# Side-chain swaps in an antibody Fv against a LuxR-type HTH domain

A helical surface that mixes aliphatic side chains with charged groups poses a double problem: a binder must cover the nonpolar parts without leaving polar atoms buried and unpaired. Here that surface belonged to an HTH luxR-type domain-containing protein from Bacillaceae, and the binder was an antibody Fv. All structures and binding effects were computed, not measured, and may be mistaken.

Target sequence: MITLTPKEQEVLQRIAEDKTNNDISEELGISKRTVEHHISSIIRKLNVDSRVGAVVIAIKIGLLHI

Starting Fv: VH: QVQLQESGPGLVKPSETLSLTCTVSGGSVSNRDYDWGWIRQPPGKGLEWIGSIFSRGATNYNPSLKSRVTISVDTSKNQFSLKMNSMTAADTAVYYCARLNFKAKLGKSAVYIVYADYWGQGTLVTVSS VL: QSALTQPPSVSGAPGQRVAISCTGSSANLGAGSEVHWYQQLPRTAPKLLIYGSNKRPSGVPDRFSGSQSGTSASLVITGLQPEDEADYFCQSFENSRRALVFGTGTKVTVL

Predicted structure:
Amino acid sequence: MITLTPKEQEVLQRIAEDKTNNDISEELGISKRTVEHHISSIIRKLNVDSRVGAVVIAIKIGLLHI
Amino acid sequence: QVQLQESGPGLVKPSETLSLTCTVSGGSVSNRDYDWGWIRQPPGKGLEWIGSIFSRGATNYNPSLKSRVTISVDTSKNQFSLKMNSMTAADTAVYYCARLNFKAKLGKSAVYIVYADYWGQGTLVTVSS
Amino acid sequence: QSALTQPPSVSGAPGQRVAISCTGSSANLGAGSEVHWYQQLPRTAPKLLIYGSNKRPSGVPDRFSGSQSGTSASLVITGLQPEDEADYFCQSFENSRRALVFGTGTKVTVL
């Protein structure tokens, strides 16, 4: 079972909306470095190669809704 | 090159369950880029999507068939399968398995791009007493 | 039941141009969505002919072309050949239902 943290969920949702790391950083009130850390964690947990791949897989397995 | 082959009985009695299997060669059912689908075509009629499966995730079913359809995958045999309960004469059709390419365009409202790039040869299933 | 609308049939002489329309709604052929086309020769399985609205897989002749505008799409066959006599289906993906939606099908007859 794959479990994303609440912050990882918030980051992933914004990736699906095609937001930049700057946008995500500003909207969530966290540094860009922290955004990158969350993205790396999401990519690793979902076993994908990219942030777009993460969105696709997350939707397929029910972790993300549009 | 990916190939898909349907197998199963060609004749099913009314009220019984159809069980079909699709064997995949030249590729893996576990590939994260693809879903695996079942599509049927009544004789002389159009194409109807039945449902699809992603090997690591949920199934999606045509709402009009959902109550009686189950799709599953067996990664060890590189196969995926269709069960359809309560068959009637209206279910007589050629049944195809297919590989579904699944992509996305990201944005304010993400758009999914899904199409069948490889099809099996099809198998006729007749529902008759 | 959601379906894309196609004319039941079109015909042309060898060498002519035929066009097949595919019409949907904002739900099944909306902004950003793409249309795919399949050719089904008599007594055979469908085969991918056009994907991404206008792209041809390897081996599909360039006399087949696709386009999309709004909730409508078109498949054009130029230089019609006898072997192009087949059924043609368009298809889209409806996000809200997570469902493949096929067109009603068009029979192309070569006169």
């Amino acid at each position: 079972m794959i479990t994303l943290t609440p912050k990882e969920q918030e980051v992933l949702q914004r990736i699906a909306e095609d937001k930049t790391n700057n946008d995500i950083s500003e909207e969530l009130g966290i540094s860009k470095r922290t955004v990158e850390h969350h993205i790396s964690s999401i990519i690793r947990k979902l076993n994908v190669d990219s942030r777009v791949g993460a969105v696709v897989i997350a939707i397929k397995i029910g972790l993300l809704h549009i | 090159q990916v190939q898909l082959q349907e197998s199963g009985p060609g004749l099913v009695k009314p009220s019984e369950t159809l069980s079909l299997t699709c064997t995949v060669s030249g590729g893996s059912v576990s590939n994260r880029d693809y879903d695996w689908g079942w599509i049927r075509q009544p004789p002389g009629k159009g194409l109807e999507w039945i449902g699809s499966i992603f090997s690591r995730g949920a199934t999606n079913y045509n709402p009009s068939l959902k109550s009686r359809v189950t799709i599953s995958v067996d990664t060890s045999k590189n196969q995926f399968s269709l069960k359809m309960n309560s068959m009637t004469a209206a279910d007589t059709a050629v049944y195809y398995c297919a590989r579904l390419n699944f992509k996305a365009k990201l944005g304010k409202s993400a758009v999914y791009i899904v199409y069948a790039d490889y099809w099996g040869q099809g198998t006729l299933v007749t529902v008759s007493s | 039941q959601s379906a894309l609308t196609q004319p039941p049939s079109v015909s042309g002489a060898p060498g002519q141009r035929v066009a097949i329309s595919c019409t949907g709604s904002s739900a099944n052929l909306g902004a950003g969505s793409e249309v795919h086309w399949y050719q089904q020769l008599p007594r055979t399985a469908p085969k991918l002919l056009i994907y991404g609205s206008n792209k041809r897989p390897s081996g599909v002749p360039d006399r087949f072309s696709g386009s999309q505008s709004g909730t409508s799409a078109s498949l054009v066959i130029t230089g019609l050949q006898p072997e192009d006599e087949a059924d043609y289906f368009c298809q889209s993906f409806e996000n809200s239902r997570r469902a493949l939606v096929f067109g009603t099908g068009t029979k192309v007859t070569v006169l």

Binder residues are marked HC (heavy chain) or LC (light chain) and numbered sequentially along each chain; unmarked residues are the target's. Each trial was compared with the baseline, the best design up to that point.

In the starting model, HC R32 and HC D35 formed salt bridges with D49 and K60, respectively, and HC F54 lay against I57, K60 and I61. From CDR-H3, HC F102 met V56 and K60, HC L106 met D18, V52 and V55, and HC Y112 met I59 and I66. HC G107 shared a main-chain hydrogen bond with A16.

## Trial 1. HC A104V

With HC A104V in CDR-H3, computed binding went up. The alanine had only grazed V56, whereas valine packed against both V56 and I59. Its extra methyl groups probably filled space beside these aliphatic helix residues without burying anything polar. The swap was kept.

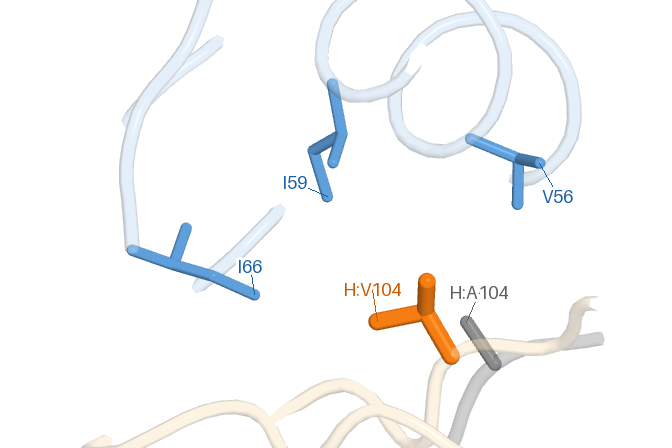
HC A104V near V56, I59 and I66, with the old side chain gray, the new one orange and target residues blue. Here and below, any dashes link polar atoms that lie close in one sampled model; only those that persist from model to model count as bonds in the text.

## Trial 2. HC F102I

HC F102I, also in CDR-H3, was predicted to diminish binding sharply. In the baseline, the phenylalanine rested on I59 and K60; with isoleucine, no reliable complex emerged. A flat ring may cover I59 and the lysine's hydrocarbon stem in a way that a shorter, branched side chain cannot. Phenylalanine stayed.

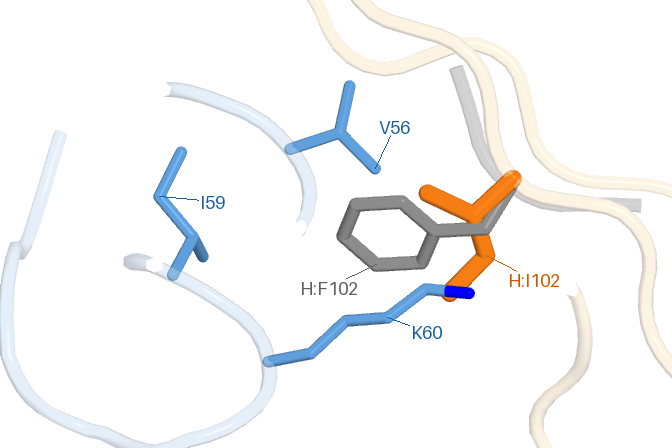
HC F102I with V56, I59 and K60.

## Trial 3. HC G107R

The CDR-H3 swap HC G107R came out behind in the prediction and was dropped. Glycine had bonded to A16, backbone to backbone, while the variant could not be placed with confidence. Arginine has the same backbone groups, so the difficulty may have been its bulk or the loss of glycine's conformational freedom.

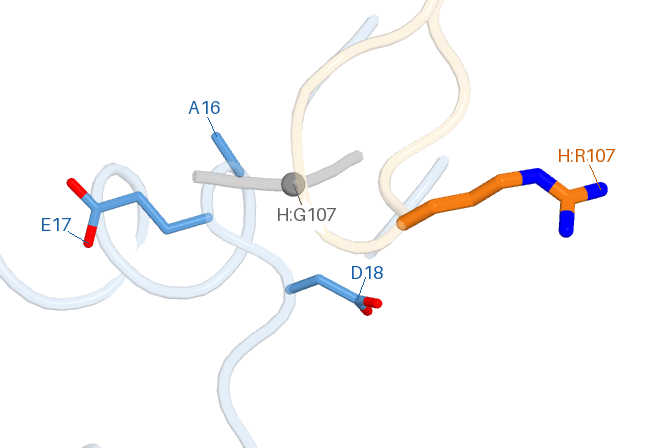
HC G107R laid onto the baseline pose, with A16, E17 and D18.

## Trial 4. HC F102L, HC Y112N and LC R98Y

Together, HC F102L, HC Y112N and LC R98Y underperformed badly in silico. Beforehand, HC F102 had packed against I59 and K60, HC Y112 against I59 and I66, and LC R98 of CDR-L3 had skimmed I59 and H65. The variant had no dependable pose. Losing the ring at HC 102 again was a plausible cause, but no swap was isolated, and none was kept.

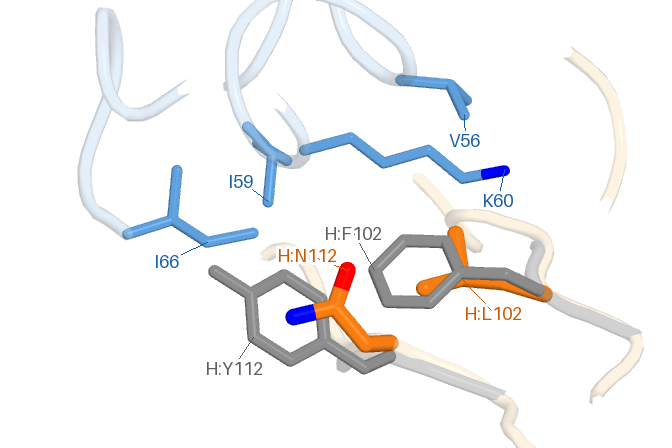
HC F102L and HC Y112N laid onto the baseline pose, with V56, I59, K60 and I66.

## Trial 5. HC Y112A

HC Y112A in CDR-H3 was predicted to boost binding greatly. Tyrosine had leaned on I59 and I66, whereas alanine retained just a glancing contact with I66. Reduced packing does not itself explain a gain. Possibly the large ring had crowded the loop or kept neighboring residues from seating well. This variant became the baseline.

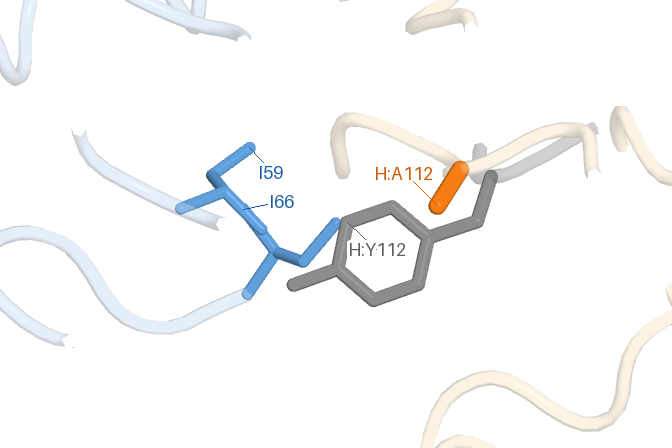
HC Y112A with I59 and I66.

## Trial 6. HC R56L, HC G57S and HC S109K

HC R56L and HC G57S in CDR-H2, combined with HC S109K in CDR-H3, were superior by the score. None of the new side chains held a lasting target contact, and the hydrogen bond from HC R56 to the L46 backbone disappeared.

HC R32 took over that bond, giving up its D49 salt bridge, V48 packing and backbone bond to K60. Meanwhile, HC D35 gained packing against K60, and LC R98 bonded to the K60 backbone. The benefit therefore seemed indirect and could not be assigned to one swap. All three were carried forward.

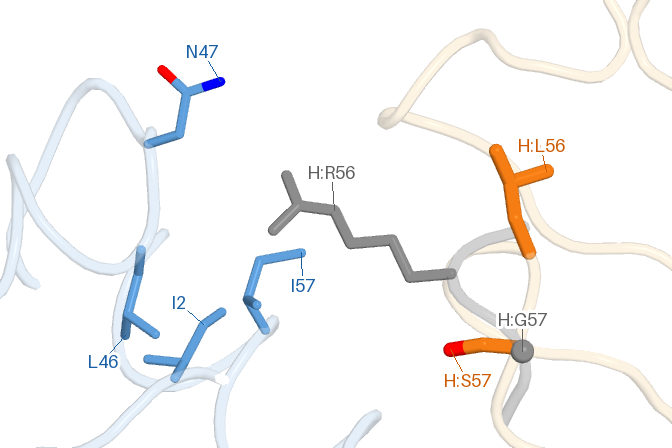
HC R56L and HC G57S with I2, L46, N47 and I57.

## Trial 7. LC A31G

LC A31G in CDR-L1 left computed binding essentially unchanged. Neither residue engaged the target consistently, so the deleted methyl group presumably contributed little to the interface. The baseline was retained.

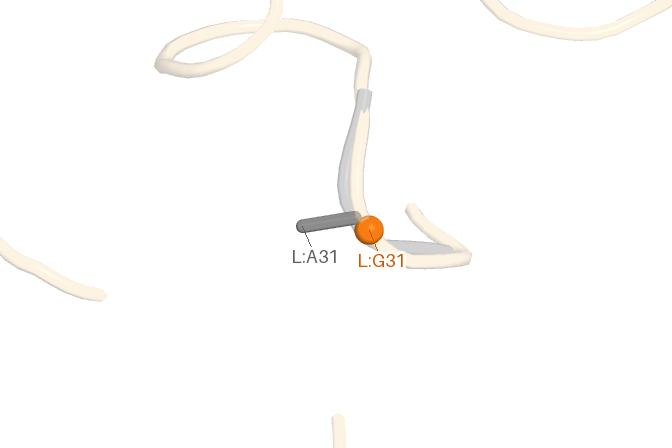
LC A31G, with no target residue close enough to be drawn.

## Trial 8. LC N95Q

The CDR-L3 swap LC N95Q came out level in the prediction. Both amides merely brushed I66, the target's last residue, whose side chain offers no hydrogen-bonding partner. The extra methylene apparently added nothing useful, and asparagine remained.

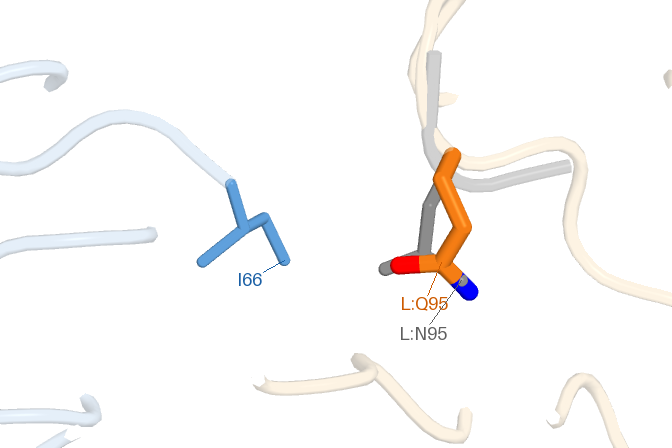
LC N95Q with I66.

## Trial 9. HC R32N, HC A58L and HC G107H

Computed binding went down steeply with HC R32N, HC A58L and HC G107H. In CDR-H1, arginine had reached the backbones of L46 and N47 and packed against N47; the shorter asparagine made no stable contact. Leucine at HC 58 packed against I61, which alanine had only approached. Histidine at HC 107 lost the A16 bond and just grazed D18.

CDR-H3 also rearranged: HC K108 bonded to D18 and HC A110 to A16, while HC V104 left I59 and HC L106 left V55. The new contacts apparently failed to offset the losses, though each swap's share was unknown. The set was discarded.

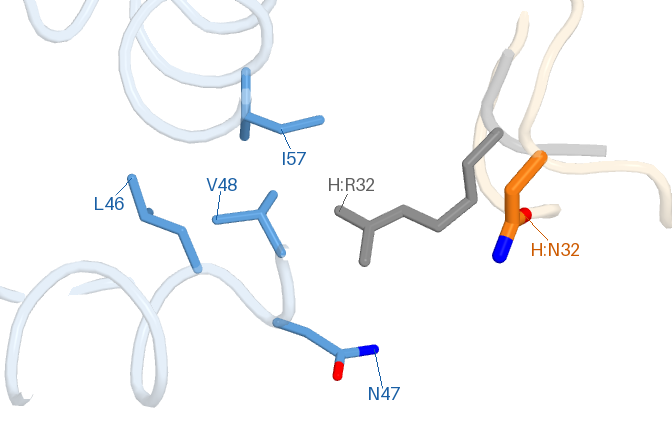
HC R32N with L46, N47, V48 and I57.

## Trial 10. HC L106R

HC L106R in CDR-H3 performed on a par with the baseline in silico. Leucine had packed against A16, D18 and V55. Arginine kept the first two, lost V55, and added a salt bridge with D18 and a hydrogen bond to the I15 backbone. At this mixed site, the polar gains may have balanced the lost packing and the cost of desolvating a charge. Leucine was kept.

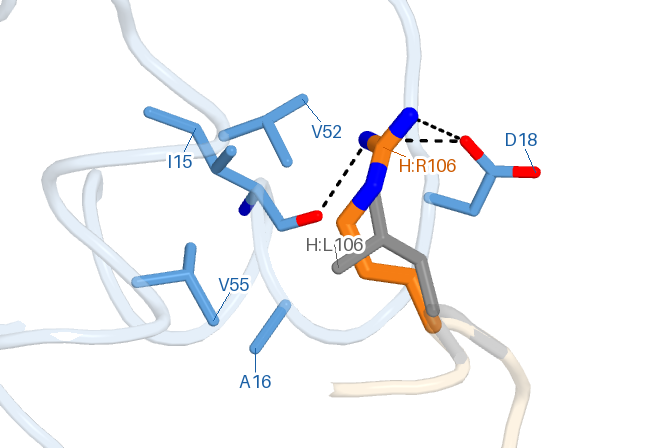
HC L106R with I15, A16, D18, V52 and V55.

## Trial 11. LC R98M

LC R98M was markedly inferior by the score. The arginine had hydrogen-bonded to the backbones of I59 and K60, near the end of a helix where carbonyls often lack partners. Methionine's side chain cannot donate such bonds; it lay against G53, V56 and I57 in a different binding pose. The arginine, which was retained, may thus have helped to orient the Fv.

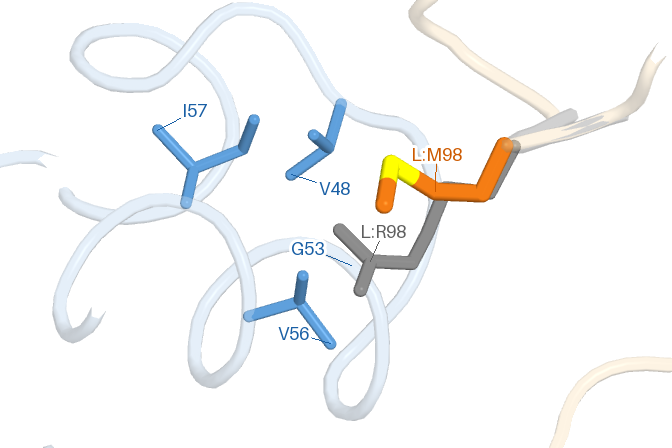
LC R98M with V48, G53, V56 and I57, the old binder laid onto the new pose.

## Trial 12. HC S55L

HC S55L in CDR-H2 made no appreciable difference to predicted binding. Serine had lightly touched I57, K60 and I61, but leucine found no persistent contact. Nearby, HC F54 gained packing against I57 and I61, and HC A58 against I61, while LC R98 lost its bond to the K60 backbone. These shifts may have cancelled out, and the swap was not adopted.

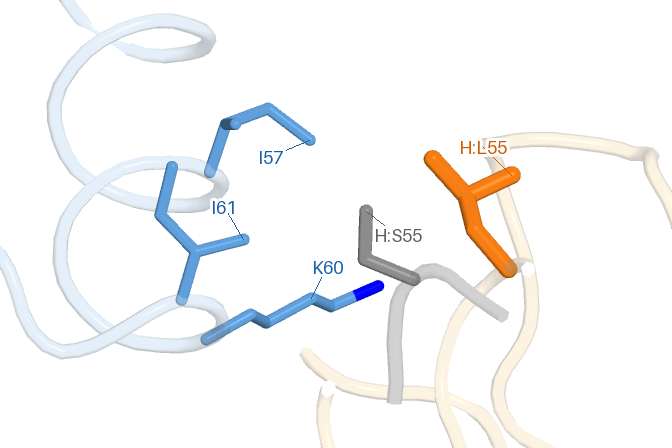
HC S55L with I57, K60 and I61.

## Trial 13. HC R32L, HC S57I and HC A110L

The combination of HC R32L, HC S57I and HC A110L came out far behind in the prediction. Leucine at HC 32 lost the contacts with L46 and N47, bonding to K60 through its backbone instead. Isoleucine at HC 57 reached I61, where serine had made no regular contact. Leucine at HC 110 packed against A16, I59 and I66, whereas alanine had only skimmed A16 and I66.

Either the missing arginine or crowding by the larger side chains could have outweighed the added packing. The baseline stood.

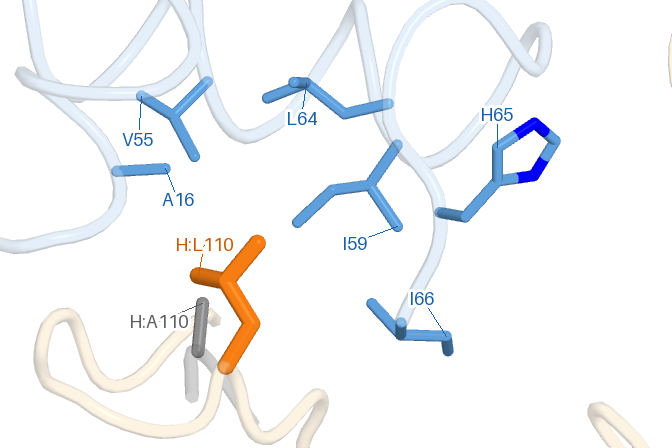
HC A110L with A16, V55, I59, L64, H65 and I66.

## Trial 14. HC D35G

With HC D35G in CDR-H1, computed binding went down by a wide margin. Aspartate had packed against K60 and paired with its charge, and glycine did neither. HC D33 formed a substitute salt bridge, HC R32 met I57 and HC S55 met I61, but HC F54 lost K60 and HC L106 lost A16 and D18. The position of the acid therefore seemed to matter, beyond its charge alone. Aspartate was preserved.

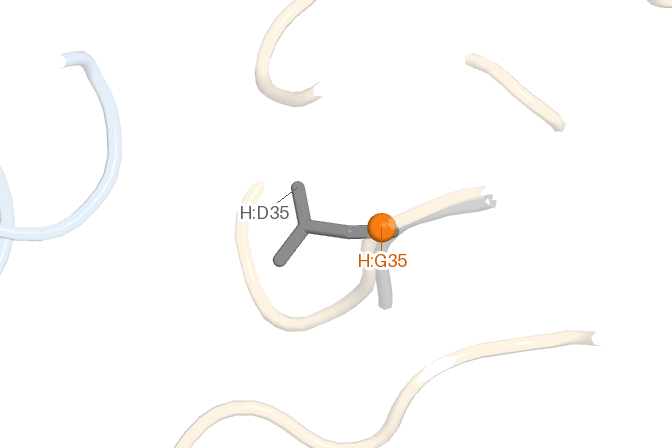
HC D35G, the old binder laid onto the new pose, with no target residue close enough to be drawn.

## Trial 15. HC F102W, HC L106A and HC G107E

HC F102W, HC L106A and HC G107E, all in CDR-H3, strongly underperformed in silico. They replaced the ring on I59 and K60, the leucine on A16, D18 and V55, and the glycine bonded to A16. No trustworthy pose resulted. Tryptophan may have been too large, alanine too small, or glutamate repelled by E17 and D18, but these causes could not be separated. The swaps were rejected.

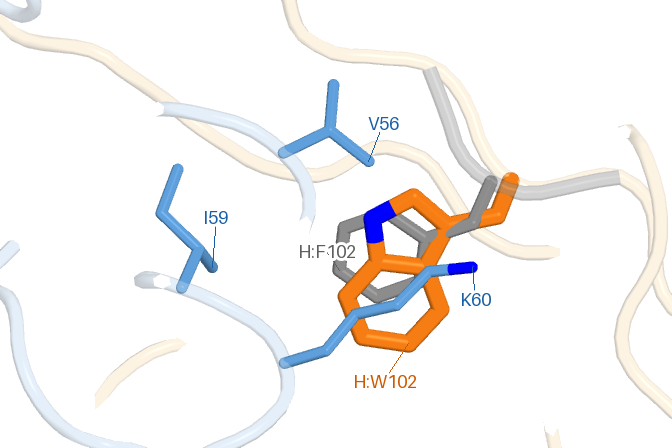
HC F102W with V56, I59 and K60.

## Final design and site preferences

The best design came from trial 6 and carried HC R56L, G57S, A104V, S109K and Y112A. It was far superior to the starting Fv by the score, with a confidently modelled interface.

Final Fv: VH: QVQLQESGPGLVKPSETLSLTCTVSGGSVSNRDYDWGWIRQPPGKGLEWIGSIFSLSATNYNPSLKSRVTISVDTSKNQFSLKMNSMTAADTAVYYCARLNFKVKLGKKAVAIVYADYWGQGTLVTVSS VL: QSALTQPPSVSGAPGQRVAISCTGSSANLGAGSEVHWYQQLPRTAPKLLIYGSNKRPSGVPDRFSGSQSGTSASLVITGLQPEDEADYFCQSFENSRRALVFGTGTKVTVL

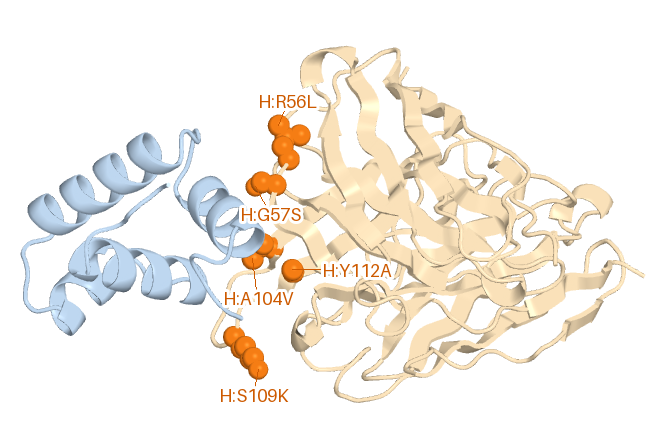
The whole final complex, with the target pale blue, the binder pale orange and side chains that differ from the start as orange spheres.

The predictions favored closely fitted nonpolar packing around V56, I59 and K60: valine at HC 104, phenylalanine at HC 102, and small alanine in place of tyrosine at HC 112. They also favored aspartate at HC 35 to pair with K60, which HC F54 flanked, and arginine at LC 98 to reach the I59 and K60 backbones. Near A16 and D18, glycine was preferred at HC 107, while HC 106 accepted leucine or arginine. Arginine at HC 32, bonded to L46 and N47, appeared worth keeping, although it was never swapped alone.

The changes to avoid, by these predictions, were replacing the HC 102 ring, adding a large side chain at HC 107, removing the HC 35 acid, and trading hydrogen bonds to the target backbone for extra hydrophobic contact.